# Swapping residues in a nanobody against an AraC/XylS-type protein

The target is an HTH araC/xylS-type domain-containing protein from Flavobacteriaceae.

Target sequence: MIKKGIKEHKVTLTPEDIQIIRDVHDMIINNLDKDLPTLQDLARQKGTNEYKLKYGFKQIYGTTIFRFLIRERLRMARTLIQHSSLTIKQIIQMTGFKSKTHFSRAFKDKYGMSPTDLRL

Starting nanobody, numbered sequentially along its chain: QVQLVETGGGSVQAGDSLTLSCAASERNALNYFVGWYRQVPGKEREPVAALSRSGASINYADSVEGRFTISRDNAKNTMYLRMSSLKPEDTAVYYCAALSLTSSGEYLLYWGQGTQVTVSS

A model of the two together, with the target as the first chain:
Amino acid sequence: MIKKGIKEHKVTLTPEDIQIIRDVHDMIINNLDKDLPTLQDLARQKGTNEYKLKYGFKQIYGTTIFRFLIRERLRMARTLIQHSSLTIKQIIQMTGFKSKTHFSRAFKDKYGMSPTDLRL
Amino acid sequence: QVQLVETGGGSVQAGDSLTLSCAASERNALNYFVGWYRQVPGKEREPVAALSRSGASINYADSVEGRFTISRDNAKNTMYLRMSSLKPEDTAVYYCAALSLTSSGEYLLYWGQGTQVTVSS
Repeated sequence: MIKKGIKEHKVTLTPEDIQIIRDVHDMIINNLDKDLPTLQDLARQKGTNEYKLKYGFKQIYGTTIFRFLIRERLRMARTLIQHSSLTIKQIIQMTGFKSKTHFSRAFKDKYGMSPTDLRL
Repeated sequence: QVQLVETGGGSVQAGDSLTLSCAASERNALNYFVGWYRQVPGKEREPVAALSRSGASINYADSVEGRFTISRDNAKNTMYLRMSSLKPEDTAVYYCAALSLTSSGEYLLYWGQGTQVTVSS
């Protein structure tokens, strides 16, 4: 089956909505090692709804909230692997990943090599 | 550019306590990983304590666990290493390190200049 196009969601955002989405972005980047609340809980905490969060964040930042978190965690981990002298286990813990398997797979998918290979 | 400045080093007797401070020049410089390292002449710099942004992940070297405590005060843009029950083998130059996100979007690890801690028996 040939897919004719990419599904596109546009959401109308007030200036207040935009500020809420920026606040979510800043919360994520300032708390990379913490568990992300569910979309429902995050919407409630910020005084918005899941639709605006999900599609508004993607509209403003070009990626989903979860993909953004994982990408930034991996970028931080790469620097720590190269420069910190911490063990890979410690770095996984420091960056908020829950399992070595998921970390190593995500890292290799992004960088084309394992965390151990980068350190060598 | 982030600058880190250690203070609080000095000479003490075995069994004493000492607290090191590390002040950062930029408001958000201590937003991610922070850590303390130490170096004895002729040896490689080694991690002593490390703390994640949220404080949920804390790591200590085995040789200091139970005696040293890393902490951070984001309002003062400062991190600390409280060292108790000091031993002569804790003698070293202590460095603070912090991971920061640059304006170009890169995560970089920054280092302080170091502060000497000397523990006499």

All structures and outcomes here are computed predictions, not measurements.

## F33Y/A50S

The binder's Phe33, in CDR1, rests against target Leu80, Leu86 and Met94, and Ala50, in CDR2, meets the same methionine. Is F33Y/A50S predicted to bind worse?

No, about equally, so the starting design remains the running best. Tyr33 keeps the same partners, while Ser50 only grazes target Leu86 and Met94. The added hydroxyls seem tolerated but find no hydrogen bond across the interface.

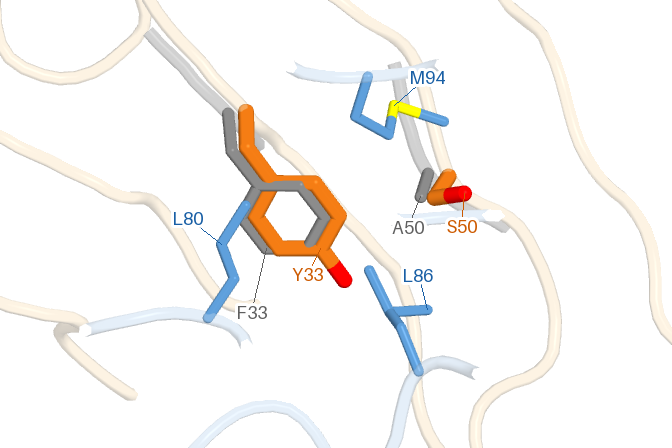
F33Y/A50S beside target Leu80, Leu86 and Met94, with old side chains gray, new ones orange and target residues blue. Each close-up shows one of several predicted models, with close polar atoms joined by dashes; the text counts only contacts that most of the models share.

## N31D/Y32W

In CDR1, Asn31 hydrogen-bonds to target Asn30. Tyr32 bonds to the backbone of target Ile29 and touches Ile29, Leu32 and Met76. Is N31D/Y32W a stronger predicted binder than the running best?

No, weaker, and it is dropped. Asp31 has no lasting contact, and Trp32 touches target Ile29 and Met76 without the backbone bond. The missing hydrogen bonds may outweigh new contacts in CDR2.

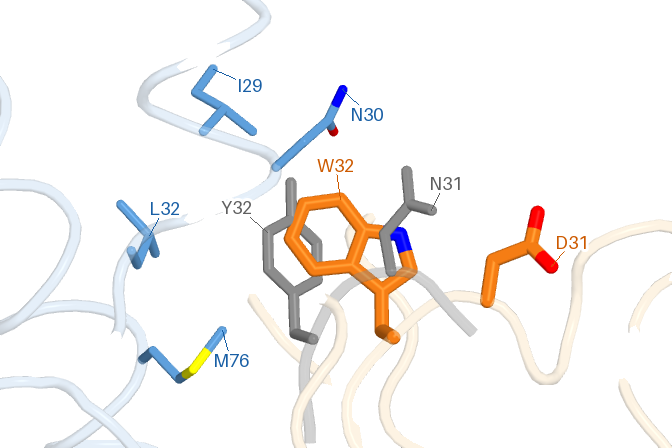
N31D/Y32W with target Ile29, Asn30, Leu32 and Met76.

## S52R/S57L

In CDR2, Ser52 hydrogen-bonds to target Asp33, while Ser57 bonds to the backbone of target Gln93 and touches Met94. Would I regret ordering S52R/S57L?

Probably; predicted binding gets far worse, so both serines stay. Arg52 merely brushes target Asp33 and Gln93, Leu57 finds no stable partner, and binder Ser54 loses its bond to Asp33. Arginine may be too long to exploit that negative charge, though either swap could be responsible.

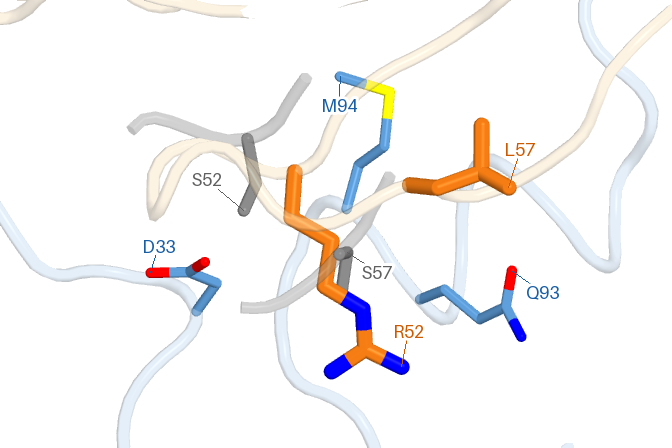
S52R/S57L with target Asp33, Gln93 and Met94.

## F33T/S52P

Binder Phe33 covers the target's Leu80, Leu86 and Met94 patch, and Ser52 bonds to target Asp33. Would F33T/S52P hurt the modelled grip?

Yes, it would weaken it greatly, and the pair is discarded. Thr33 reaches only target Met76 and Met94. Pro52 still touches Asp33 but has no hydroxyl to offer it, and framework Tyr37 lets go of target Ser84. Lost packing and lost bonds probably both contribute.

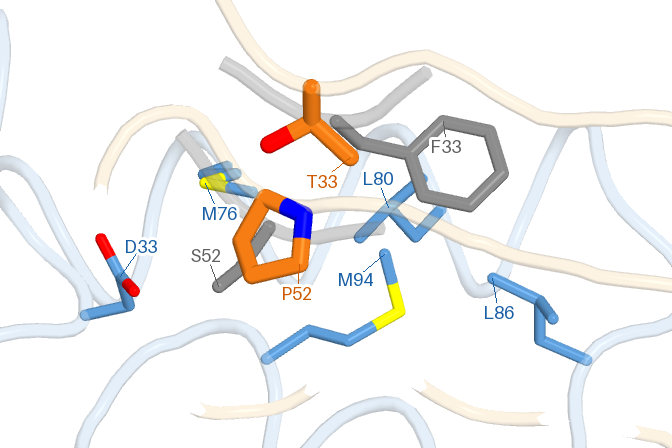
F33T/S52P with target Asp33, Met76, Leu80, Leu86 and Met94.

## S54L

Ser54, in CDR2, hydrogen-bonds to target Asp33 and lies against Lys34. Before S54L goes on the order sheet, does it hurt predicted binding?

Yes, badly, so Ser54 stays. The variant cannot be placed reliably on the target, leaving its contacts unknown. A bulky, greasy leucine plausibly suits these charged neighbours much less than a small hydrogen-bond donor does.

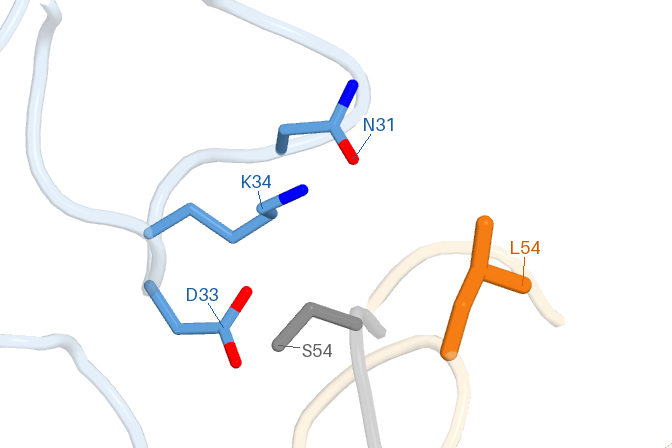
S54L, laid onto the earlier design's pose, with target Asn31, Asp33 and Lys34.

## L51Y/A56H

In CDR2, Leu51 only skims target Met94, and Ala56 only skims target Asp33. Does L51Y/A56H weaken or strengthen the predicted grip?

Neither, so it is not adopted. Tyr51 remains at the fringe of Met94, and His56 makes no consistent contact. Both positions seem peripheral enough to accept larger residues, although binder Phe33 and Ser52 lose some packing.

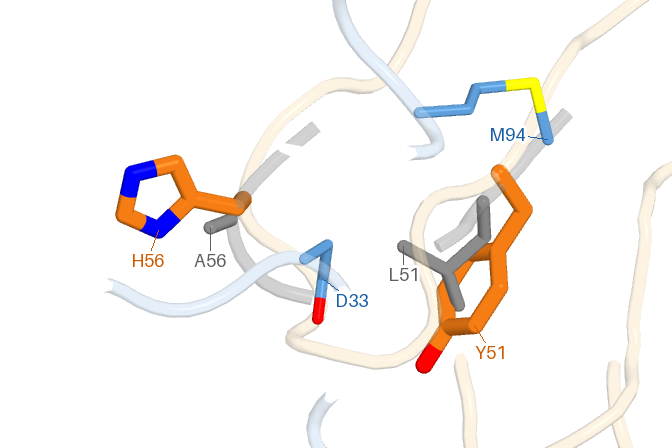
L51Y/A56H with target Asp33 and Met94.

## F33K/S54T

This round changes binder Phe33, on the target's hydrophobic patch, and Ser54, bonded to target Asp33. Is F33K/S54T expected to bind worse?

Yes, worse, and it is set aside. The binder shifts, leaving Lys33 against target Met76 and Thr54 just within reach of target Asn30. Framework Tyr37 moves from target Ser84 to Leu86. A charge near the patch or a branched residue beside Asp33 could each upset the fit.

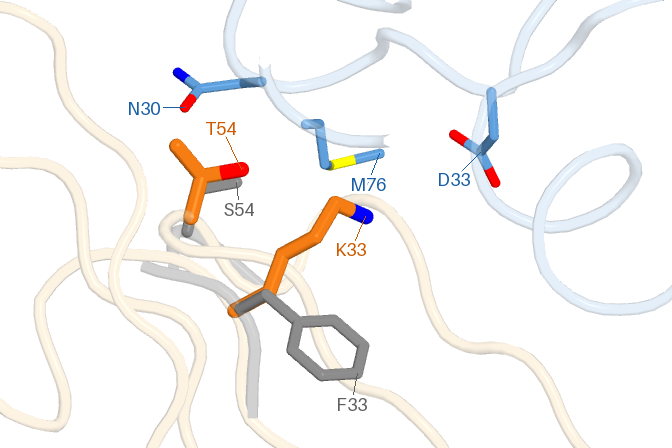
F33K/S54T, with the old binder laid onto the new pose, near target Asn30, Asp33 and Met76.

## S57N/L109F

Binder Ser57 bonds to the backbone of target Gln93 and touches Met94. Leu109, in CDR3, leans on target His83 and Ser84. Is S57N/L109F a stronger predicted binder than the running best?

Yes, stronger, and it becomes the running best. Asn57 hydrogen-bonds to target Asp33 while touching Gln93 and Met94. Phe109 adds target Leu80 to its partners, and binder Tyr107 settles against target Thr79. The amide's reach, the ring's broader surface or both may explain the gain.

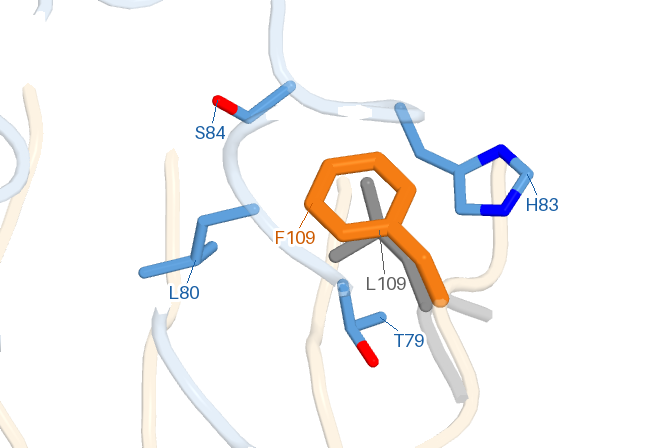
L109F with target Thr79, Leu80, His83 and Ser84.

## F33P/Y107F

Binder Phe33 still covers the hydrophobic patch. Tyr107, in CDR3, lies against target Leu32, Arg75, Met76 and Thr79 and hydrogen-bonds to Glu72. Is F33P/Y107F an order I would regret?

Probably; computed binding gets worse, so neither swap is kept. Pro33 touches only target Met76 and Met94, while Phe107 loses target Leu32 and, lacking a hydroxyl, the Glu72 bond. That bond may matter, but its loss cannot be separated from the proline's effect.

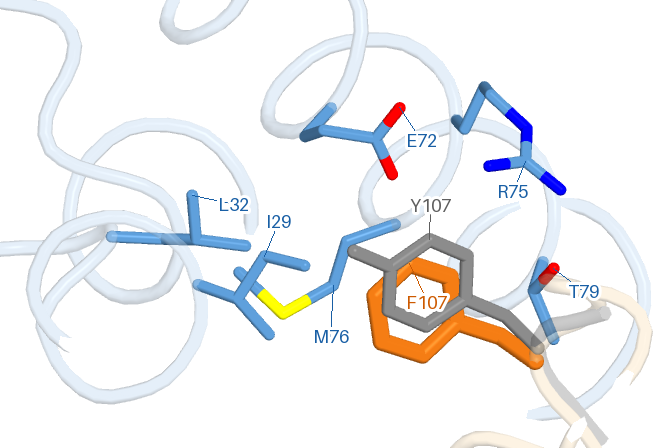
Y107F with target Ile29, Leu32, Glu72, Arg75, Met76 and Thr79.

## A50P/F109Y

Binder Ala50 now only grazes target Met94, and Phe109 sits on target Leu80, His83 and Ser84. Would A50P/F109Y hurt the predicted grip?

Yes, severely, and the running best stands. Pro50 presses on target Leu86 and Met94, and Tyr109 keeps the ring's partners, so local contacts do not explain the drop. Farther off, binder Arg53 replaces Tyr32 at target Ile29, hinting at a wider disturbance.

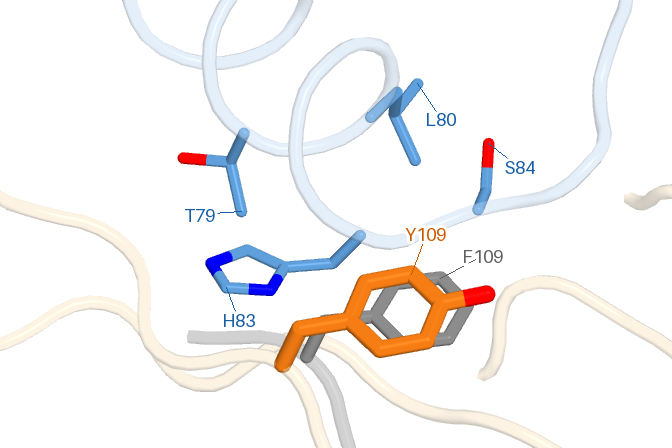
F109Y with target Thr79, Leu80, His83 and Ser84.

## F33W/F109T

The binder's Phe33 and Phe109 share target Leu80, the former also touching Leu86 and Met94, the latter His83 and Ser84. Before I order F33W/F109T, is it expected to hurt binding?

Yes, greatly, so both phenylalanines stay. Trp33 preserves the patch contacts, but Thr109 reaches only target His83, and framework Tyr37 loses target Ser84. This points toward the smaller residue at 109, without clearing the tryptophan.

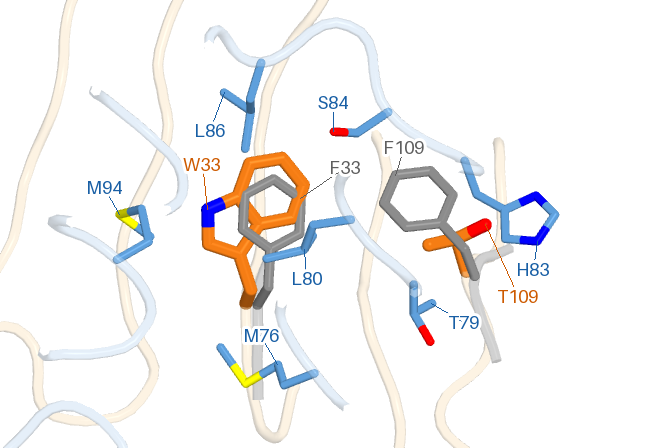
F33W/F109T with target Leu80, His83, Ser84, Leu86 and Met94.

## L30N/Y32N

In CDR1, Leu30 has no regular partner. Tyr32 touches target Ile29 and Met76 and bonds to the target's Asn30 and Ile29 backbone. Does L30N/Y32N weaken or strengthen the modelled grip?

It strengthens it, and both swaps carry forward. Binder Asn30 hydrogen-bonds to target Asn30, while binder Asn32 keeps the Ile29 backbone bond and the Met76 contact. Compact amides seem to suit this polar edge, though neither is tested alone.

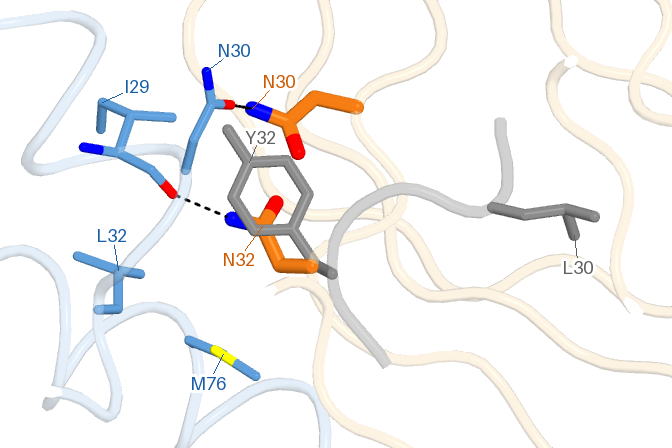
L30N/Y32N with target Ile29, Asn30, Leu32 and Met76.

## Y107W

Binder Tyr107 bonds to target Glu72 and lies along Arg75, Met76 and Thr79, its backbone bonding to Thr79. Is Y107W predicted to bind worse?

No, about equally, so tyrosine stays. Trp107 keeps target Glu72, Arg75 and Met76 and trades Thr79 for Leu32. The indole NH can apparently stand in for the hydroxyl.

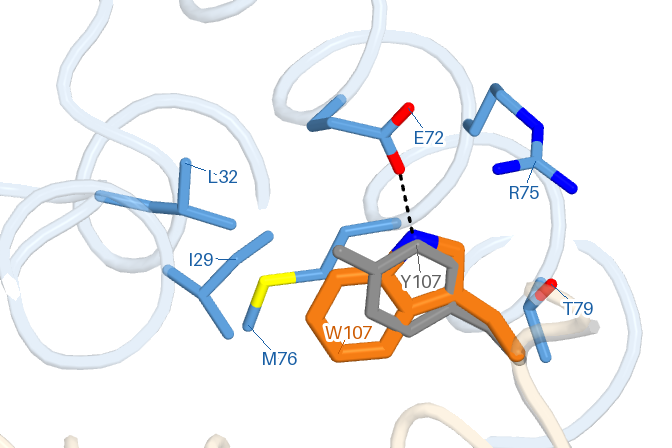
Y107W with target Ile29, Leu32, Glu72, Arg75, Met76 and Thr79.

## S100T

Ser100, in CDR3, has no persistent contact with the target. Would I regret ordering S100T?

Not really; predicted binding is about the same, and the swap is left out. Thr100 finds no partner either, which probably explains the indifference, although binder Tyr107 loses its backbone bond to target Thr79.

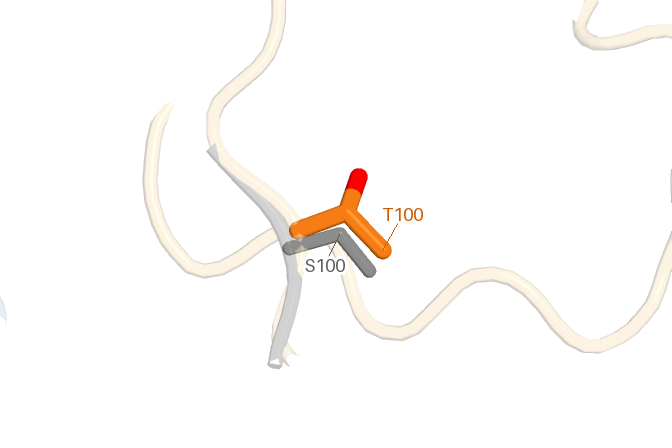
S100T, with no target residue near enough to draw.

## I58V/Y107R

Ile58, in CDR2, brushes target Met94, while binder Tyr107 bonds to target Glu72 and lies along its helix. Before I/we commit to I58V/Y107R, does it hurt computed binding?

No, it is essentially neutral and is not adopted. Val58 skims target Gln93 and Met94. Arg107 forms a salt bridge with Glu72 and touches Met76, but binder Gly105 loses its backbone bond to target Arg75. The charge pairing may offset the reduced contact along the helix.

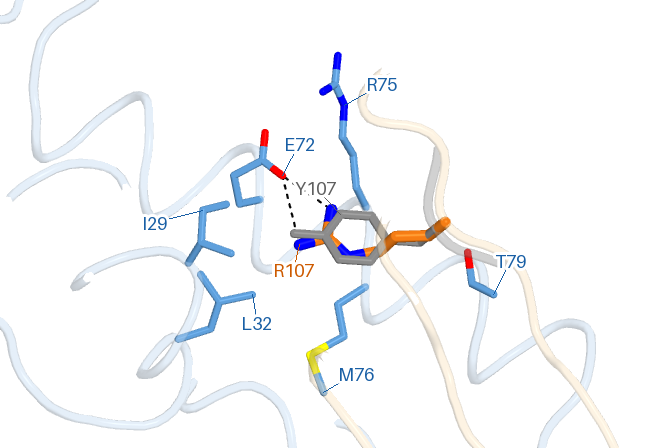
Y107R with target Ile29, Leu32, Glu72, Arg75, Met76 and Thr79.

## F33G/Y107W

Binder Phe33 contacts target Leu80, Leu86 and Met94, and Tyr107 holds the target helix from Glu72 to Thr79. Does F33G/Y107W loosen or tighten the predicted grip?

Neither, and the running best is unchanged. Gly33 loses the patch, while Trp107 retains tyrosine's bonds and partners and adds target Ile29 and Leu32. That wider packing may compensate, so a ring at 33 appears dispensable in this combination.

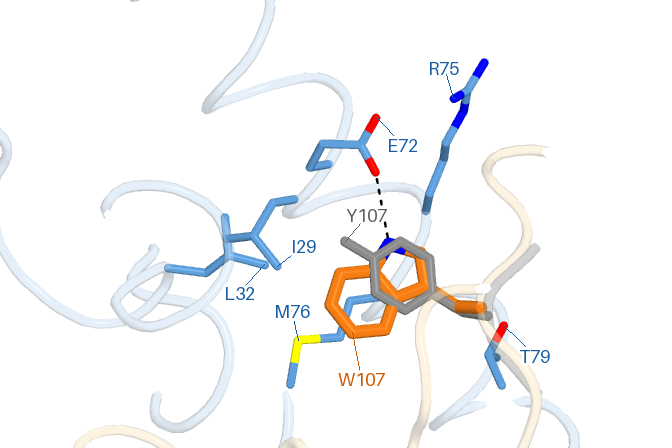
Y107W with target Ile29, Leu32, Glu72, Arg75, Met76 and Thr79.

## R53G

Arg53, in CDR2, touches and hydrogen-bonds to target Asn30. Is R53G a stronger predicted binder than the running best?

Yes, stronger, and it is kept. Gly53 hardly reaches target Asn30 and Asp33, but its neighbours gain hydrogen bonds: the Ser54 backbone to target Asp33, the Ile58 backbone to target Gln93, and Asn59 to target Gln90. Glycine's small size and flexibility probably let the loop settle better, despite some lost packing on target Met94.

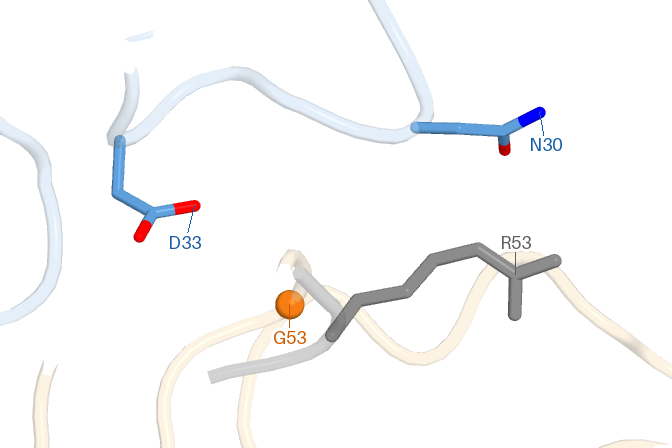
R53G with target Asn30 and Asp33.

## L30N/Y32N/R53G/S57N/L109F

The overall best design combines these five swaps. It is predicted to bind far better than the start, with a confidently modelled interface.

Final sequence: QVQLVETGGGSVQAGDSLTLSCAASERNANNNFVGWYRQVPGKEREPVAALSGSGANINYADSVEGRFTISRDNAKNTMYLRMSSLKPEDTAVYYCAALSLTSSGEYLFYWGQGTQVTVSS

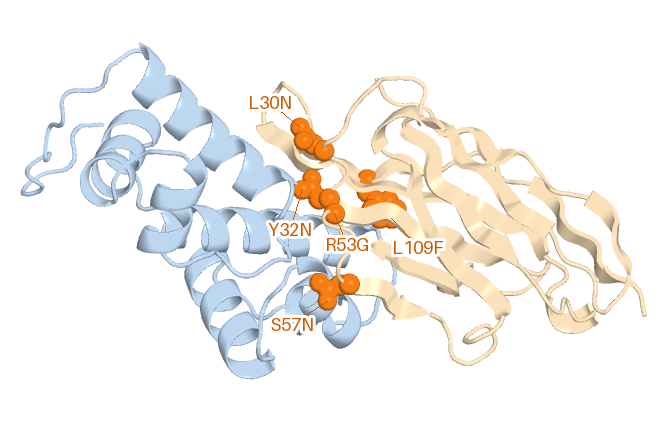
The whole final complex, with the target pale blue, the binder pale orange and side chains that differ from the start as orange spheres.

## What this target wants from a binder

The predictions favor compact polar residues facing the target's Ile29 to Lys34 stretch. Binder Ser52, Ser54 and Asn57 surround target Asp33 with hydrogen bonds, apparently helped by glycine at 53. Asparagines at binder positions 30 and 32 engage target Asn30 and the Ile29 backbone, and on the other side binder Asn59 bonds to target Gln90 and Gln93.

Along the target's Glu72 to His83 helix and the adjoining patch, they favor hydrophobic packing from binder Phe33, Leu99 and Phe109, flanked by framework Tyr37 and Pro47. Binder position 107 suits a large side chain that can donate a hydrogen bond to target Glu72, with tyrosine, tryptophan and arginine variants faring similarly.

The clearest thing to avoid is leucine at binder position 54. Paired swaps also argue, less directly, against replacing Ser52, shrinking Phe109 or putting proline at 33 or 50. An existing contact is not always worth keeping: giving up the hydrogen bond of binder Arg53 improves predicted binding.